The target was a DUF4843 domain-containing protein from a candidate division KSB3 bacterium, with the sequence: MFGGYKNIRWFSYSLVLICSSFLASCGDPVGGKGTSEVFLSVQADDIYGVSSDVYNSSFAGNVSMDSTDVVVKSVYRDPTDSTQTDFADILLTEQRVTYYRSDGNPNVPDPFMITLPNNLVPNGGELNLEIVVVRASAKLKSPLKELAFGGGEGEIYMSAFVQFYGKDLTGRSAYGEITIPIWFSDY

The starting binder was a three-helix miniprotein of 67 residues: QKPIHLPKEEYGKYSPLELQFFRIVQLKSSAVLNYQNGDLTEEEYLDALESVRQDMEKHIRDVEAAQ

Backbone model:
């Protein structure tokens, strides 16, 4: 089915717009200056991603958030730096989540931000963190609400792009990111 | 207002319009329960209720169109 010429053209335009939006949302690529001596390396404990049940199968049709465990590691930008100090400890400030589909389809849940008070990543160390990847409110809106009772697209695969922001004790910023695959359905 | 419990293997017993109605009723129940439990902000709750209202209006139109 190569009638997708129009779809490929629209997909290409959508991909360019999405890429441009990501660049603008992540800031200027050269505007990353003022970062800490460390950056955040984020790894998921579950490498297979998240299955998100859009409909609670017990009684009420309750919806619930989905979370997953990650490890946030402090990694020195210069591995030869021998002057480690507590000043490079990172206090996480916020998490941001955006969604995208591999075909560029913009029908995804709204992006969201969560503040992350009292989450310290020791300099050169790590923090185990449970993060929200799907808010319950997202399951009450399109395109997720339509999946209940076997409706809508049936199952939707998305990537959750999760960004972490923090500051060291001198006020310098630290950044990390991870992409988490999510399958949405009425399981 | 009563929650609908429908096992997945029974979905085939109902028409698409009946399942659409069940979905709308379930969404309202879920919005109320999650707001009461503190899992939704007031803004999220009001947005969900408005969505339910719009879905019900569309459902009524869909039922009328199927006559």
């Amino acid at each position: 089915m190569f009638g997708g010429y129009k779809n490929i053209r629209w997909f290409s335009y959508s991909l360019v717009l999405i890429c441009s939006s990501f660049l603008a949302s992540c800031g200027d690529p050269v505007g990353g200056k003022g970062t800490s001596e460390v950056f955040l390396s984020v790894q998921a404990d579950d490498i297979y991603g998240v299955s998100s049940d859009v409909y609670n199968s017990s009684f009420a049709g309750n919806v619930s958030m989905d979370s997953t465990d990650v490890v946030v590691k402090s990694v020195y930008r210069d591995p030869t730096d021998s002057t480690q100090t507590d000043f490079a400890d990172i206090l996480l400030t916020e998490q941001r989540v955006t969604y995208y589909r591999s075909d560029g389809n913009p029908n995804v849940p709204d992006p969201f931000m969560i503040t992350l008070p009292n989450n310290l990543v020791p300099n050169g160390g790590e923090l185990n963190l449970e993060i929200v990847v799907v808010r319950a409110s997202a399951k009450l809106k399109s395109p997720l609400k339509e999946l209940a009772f076997g409706g809508g697209e049936g199952e939707i695969y998305m990537s959750a792009f999760v960004q972490f922001y923090g500051k060291d004790l001198t006020g310098r910023s630290a950044y990390g990111e991870i992409t988490i695959p999510i399958w949405f359905s009425d399981y | 207002q009563k929650p609908i419990h429908l096992p997945k293997e029974e979905y085939g017993k109902y028409s698409p319009l009946e399942l659409q109605f069940f979905r709308i009723v379930q969404l309202k129940s879920s919005a109320v329960l999650n707001y009461q439990n503190g899992d939704l902000t007031e803004e999220e709750y009001l947005d969900a209720l408005e969505s339910v209202r719009q879905d019900m209006e569309k459902h009524i139109r869909d039922v009328e169109a199927a006559q």

The site consisted mostly of target loops, with a few helical residues. Target Phe149 was surrounded by binder Leu6, Tyr11, Leu19, Phe22, Arg23 and Gln26. The binder's second helix also ran past target Tyr55 and Gly61 to Val63, while its third helix faced target Arg135, Ser137, Leu140 and Lys145. All structures, and all verdicts on whether a change helped or harmed binding, were computed rather than measured.

The first design carried Leu40Met, which was predicted to make the binder less sticky toward the target. In the loop between the binder's second and third helices, leucine had rested against target Ser137 and Leu140, whereas methionine reached only Leu140. Binder Asn34 gained a hydrogen bond to the backbone of target Gly61, but the branched leucine apparently fitted its spot better than the flexible methionine. The starting binder remained the running best.

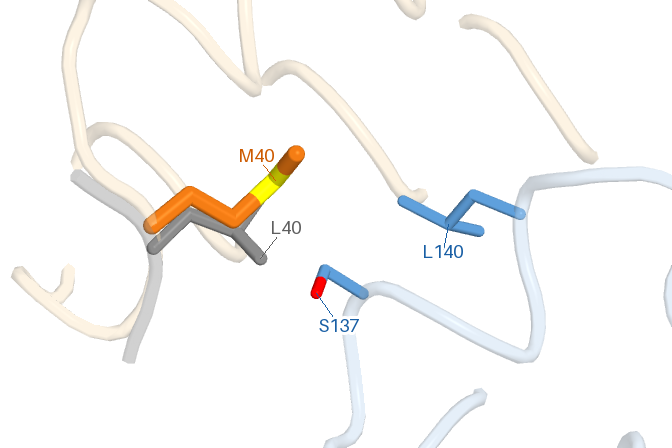
Leu40Met is shown beside target Ser137 and Leu140, with the old side chain gray, the new one orange and target residues blue. Only one of the repeated predictions is pictured each time, with dashes for its possible hydrogen bonds; the description keeps to bonds found in a majority of the models.

The second design combined His5Tyr and Ser30Gln, and the computed verdict was strongly destabilizing for binding. Binder His5, in the opening loop, had only grazed target Tyr55 and Ser57. Binder Ser30, in the second helix, had hydrogen-bonded to the backbone of target Gly61 and touched Val63. The variant could not be placed reliably on the target, so neither change could be singled out, and both were dropped.

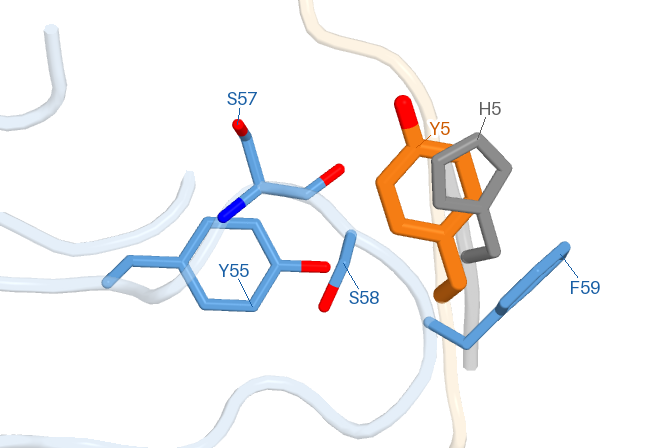
His5Tyr is laid onto the earlier pose, near target Tyr55, Ser57, Ser58 and Phe59.

According to the model, the third design, with Phe22His, Ser30Arg and Asp55Asn, greatly impaired recognition of the target. No dependable bound arrangement emerged. The changes put a more polar ring beside target Phe149, brought a long, charged side chain toward target Val63, and removed the charge that had paired with target Lys145. Any of these could have contributed, and none was kept.

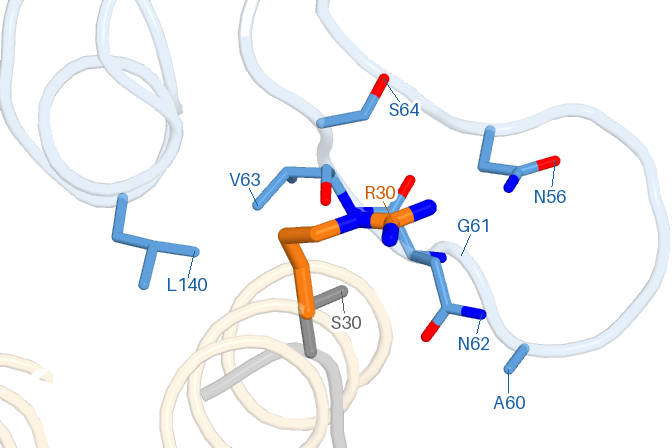
Ser30Arg is superimposed on the earlier pose, among target residues including Gly61, Asn62, Val63 and Leu140.

Gln26Tyr, placed in the running best as the fourth design, appeared favorable to predicted binding. In the binder's second helix, glutamine had contacted target Tyr55, Gly61 and Phe149 and hydrogen-bonded to the Gly61 backbone. Tyrosine kept that packing, extended it to target Asn62, Val63 and Ala148, and hydrogen-bonded to the backbones of target Val54 and Val63. Its ring probably filled the space between the target loops while its hydroxyl reached their backbone. The change was carried forward.

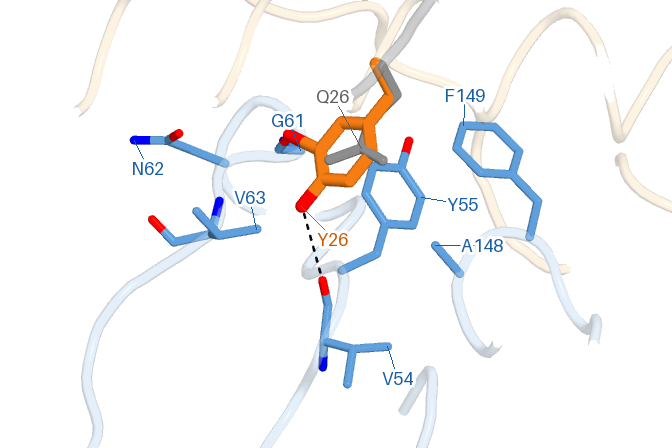
Gln26Tyr is shown with target Val54, Tyr55, Gly61, Asn62, Val63, Ala148 and Phe149.

Grafting Lys8Phe and Ala31Leu onto the running best greatly loosened its modelled grip. Binder Lys8, in the first helix, had hydrogen-bonded to the backbone of target Asp186; phenylalanine, whose side chain cannot donate such a bond, scarcely reached that residue. Leucine at binder position 31 made fuller contact with target Leu140 than alanine had, yet binder Arg23 and Ser30 lost hydrogen bonds to the target backbone. The missing lysine, crowding by the leucine, or both may have been responsible. The design was discarded.

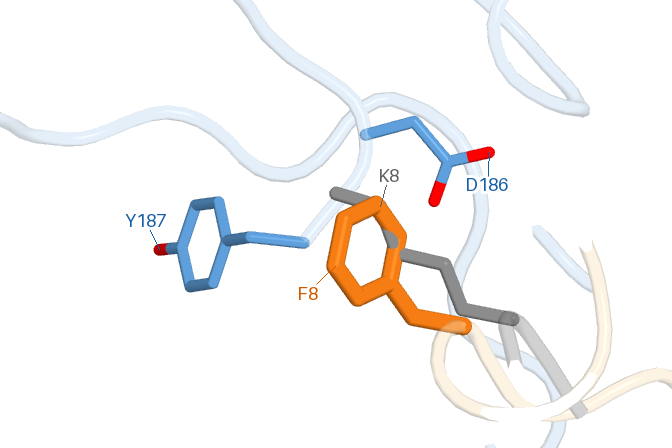
Lys8Phe is shown beside target Asp186 and Tyr187.

When Ser30Leu and Ser51Asp were introduced in the sixth design, binding was expected to improve. At binder position 30, leucine gave up serine's hydrogen bonds to target Asn62 and Val63, but lay against both residues and reached target Leu140. A nonpolar side chain plausibly suited this patch better than the glutamine or arginine tried earlier. In the third helix, binder Asp51 exchanged a hydrogen bond to target Lys145 for a salt bridge with target Lys141, which also paired with binder Asp47. The credit could not be divided, and both changes joined Tyr26 in the running best.

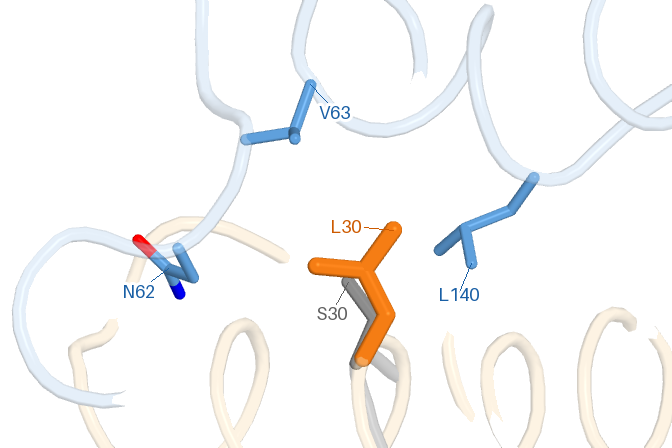
Ser30Leu is shown with target Asn62, Val63 and Leu140.

The seventh design, Tyr26Glu, rendered the binder far less sticky in the prediction. Tyrosine had bonded to the backbone of target Val54 and nestled against target Tyr55, Ala148 and Phe149. With glutamate, no convincing complex was found, probably because a charge had replaced a ring in largely nonpolar surroundings. Tyrosine stayed.

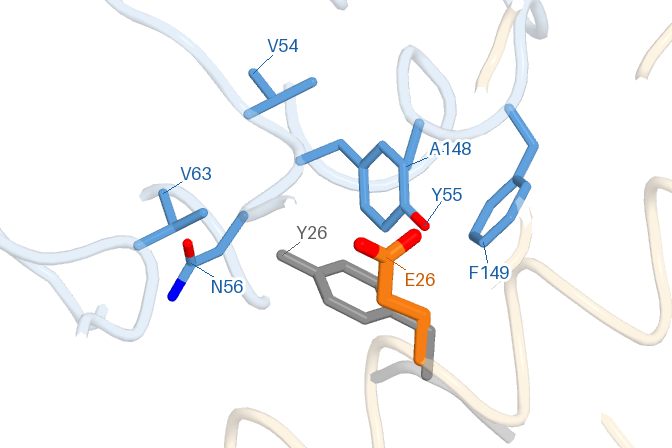
Tyr26Glu is laid onto the earlier pose, with target residues including Val54, Tyr55, Ala148 and Phe149.

For the eighth design, comprising Lys2Glu, Phe21Tyr and His59Tyr, the computed verdict was stabilizing for binding. These binder positions lay in the opening loop, second helix and third helix, respectively. None made persistent contact with the target before or after, so the contacts did not explain the gain. All three changes were retained.

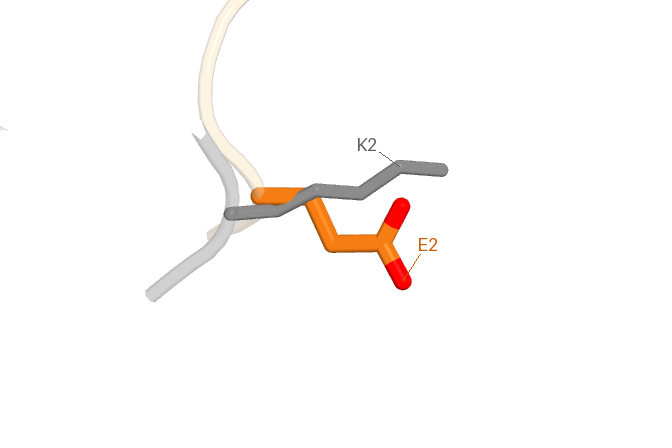
Lys2Glu is shown, with no target residue close enough to be drawn.

Leu33Gln, Glu44Asp and Ala48Phe formed the ninth design, which the model judged to impair recognition severely. In the binder's second helix, Gln33 lost leucine's contact with target Asn62. In the third, Asp44 lost the salt bridge to target Arg135, perhaps because aspartate is one carbon shorter than glutamate. Binder Phe48 touched target Lys141 as well as Leu140, and its bulk may have shifted the binder, since binder Ile4, Arg23 and Tyr26 all lost hydrogen bonds to the target. The running best was unchanged.

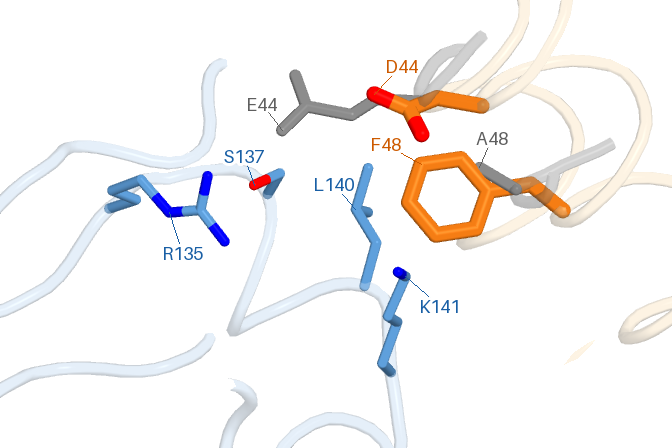
Ala48Phe and Glu44Asp are shown with target Arg135, Ser137, Leu140 and Lys141.

Placed alone in the running best, Lys8Gly seemed highly unfavorable to predicted binding. The design had no trustworthy bound position. Glycine removed the side chain that had bonded to the backbone of target Asp186, and may also have weakened the binder's first helix. Together with the earlier phenylalanine variant, this suggested that the lysine's bond mattered. Lysine was kept.

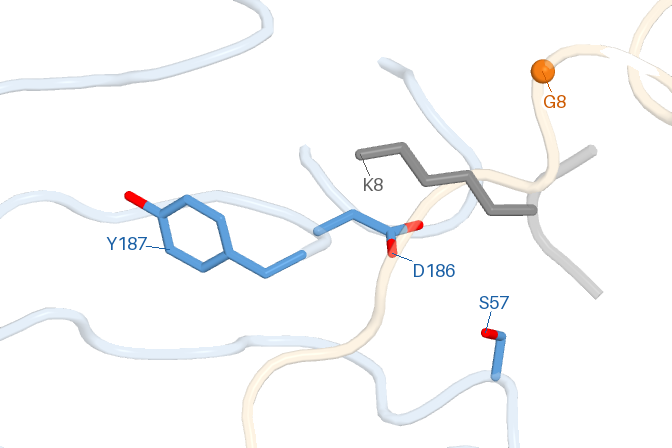
Lys8Gly is superimposed on the earlier pose, near target Ser57, Asp186 and Tyr187.

With Tyr26His, Leu27Gln and Glu44Asp introduced in the eleventh design, binding was expected to weaken sharply. Binder His26 still bonded to the backbone of target Gly61, but lost the bond to Val54 and the contact with Ala148. Its neighbour Gln27 touched target Lys145 but no longer Leu140, and binder Asp44 again failed to pair with target Arg135. Each change thus surrendered a contact, plausibly through shorter reach or greater polarity. None was adopted.

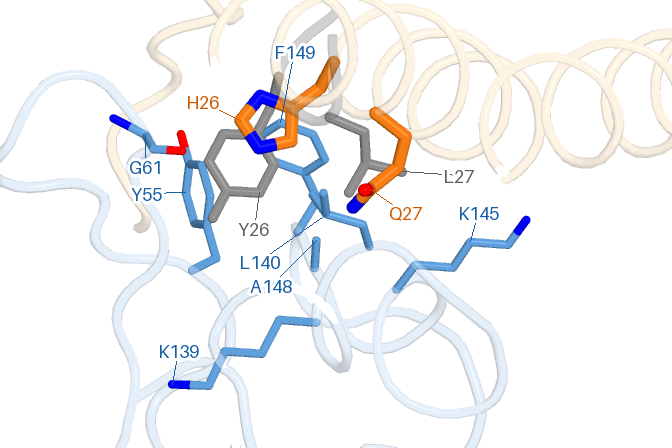
Tyr26His and Leu27Gln are shown with target residues including Tyr55, Gly61, Leu140, Lys145 and Phe149.

The twelfth design paired Tyr11Arg with Phe22Leu and was computed to destabilize binding. Binder Tyr11, in the first helix, had covered target Phe149, Gly150 and Asp186 and hydrogen-bonded to Asp186. Arginine formed a salt bridge with that aspartate but left Gly150. Binder Leu22 still touched target Phe149, while binder Arg23 lost its bond to the backbone of target Glu146. The new charge pair apparently did not compensate for removing two aromatic rings, and the design was set aside.

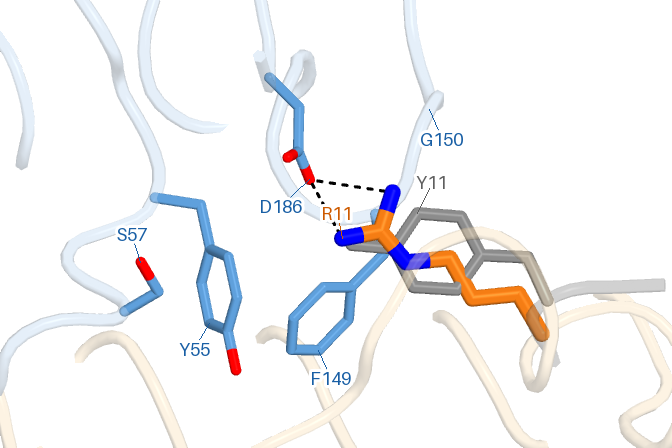
Tyr11Arg is shown with target Tyr55, Ser57, Phe149, Gly150 and Asp186.

By the model's account, Pro7Gln and Leu33Gln, the thirteenth design, enhanced recognition. In the binder's opening loop, proline had merely brushed target Ser57, whereas glutamine hydrogen-bonded to its backbone. Binder Gln33 preserved leucine's contact with target Asn62 and added a hydrogen bond to it. Amide side chains probably suited these polar loop residues, although neither change was tested alone. Gln33 had not made this bond in the ninth design, suggesting that its role depended on the accompanying changes. Both glutamines were carried forward.

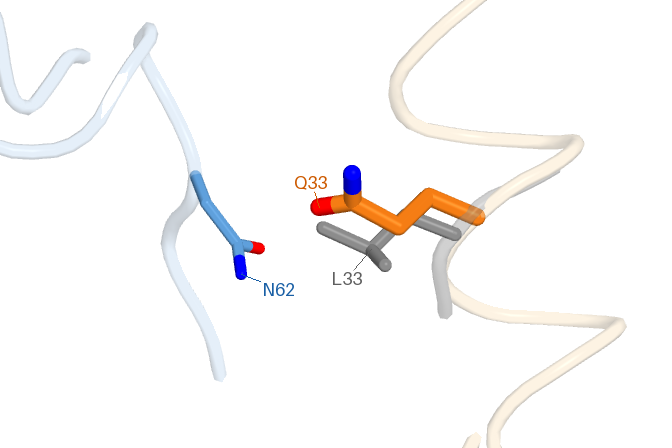
Leu33Gln is shown beside target Asn62.

Grafting Tyr11Ser and Leu19Phe onto the running best drastically loosened its predicted grip. Both original binder residues had pressed against target Phe149, and the new design could not be positioned with confidence. Serine may have left a gap and lost the bond to target Asp186, while phenylalanine may have crowded the cluster. Both changes were rejected.

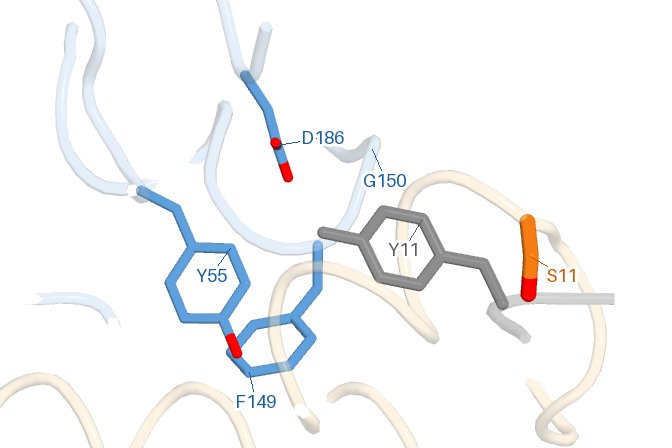
Tyr11Ser is laid onto the earlier pose, with target Tyr55, Phe149, Gly150 and Asp186.

When Tyr26Trp was introduced in the fifteenth design, binding was expected to weaken greatly. Tryptophan kept tyrosine's packing partners and its bond to target Gly61, and also touched target Val63, but it lost the bond to the backbone of target Val54. Binder Arg23, Ala31 and Glu44 lost contacts too, suggesting that the larger ring disturbed the wider fit. Of the residues tried at binder position 26, only tyrosine was seen to bond to target Val54, and it was retained.

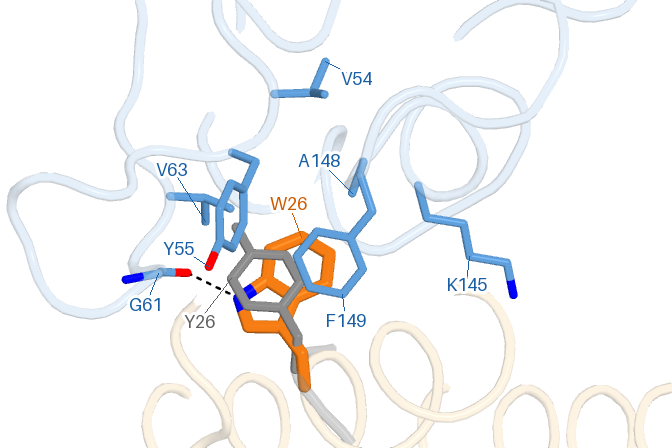
Tyr26Trp is shown with target residues including Val54, Tyr55, Gly61, Val63 and Phe149.

The thirteenth design was the best overall and was predicted to bind far better than the start, with a confidently modelled interface. It carried Lys2Glu, Pro7Gln, Phe21Tyr, Gln26Tyr, Ser30Leu, Leu33Gln, Ser51Asp and His59Tyr, giving the sequence: QEPIHLQKEEYGKYSPLELQYFRIVYLKSLAVQNYQNGDLTEEEYLDALEDVRQDMEKYIRDVEAAQ

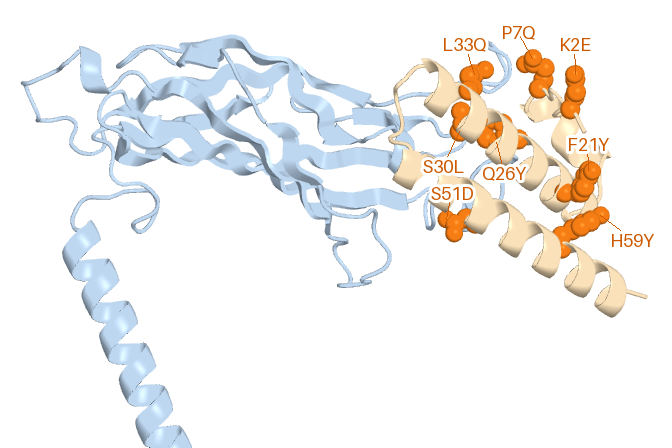
The whole final complex is shown with the target pale blue, the binder pale orange and side chains that differ from the start as orange spheres.

The predictions favored a binder that enclosed target Phe149 with Leu6, Tyr11, Leu19, Phe22, Arg23 and Tyr26. The clearest preferences, each isolated by single changes, were tyrosine at binder position 26, combining ring packing with bonds to the target backbone, and lysine at position 8, reaching the backbone of target Asp186. Grouped changes pointed to modest nonpolar side chains near target Val63 and Leu140, namely binder Leu27, Leu30, Ala31 and Ala48, while a single change favored leucine over methionine at position 40.

Around this core, the favored binder offered Glu44, Asp51 and Asp55 to target Arg135, Lys141 and Lys145, respectively, and Gln7 and Gln33 to target Ser57 and Asn62. Predicted binding suffered in designs that replaced the aromatic residues at binder positions 11 or 22, put a long polar side chain at 30, enlarged the alanines at 31 or 48, or shortened or neutralized the acids at 44 or 55, although none of those changes was tested alone.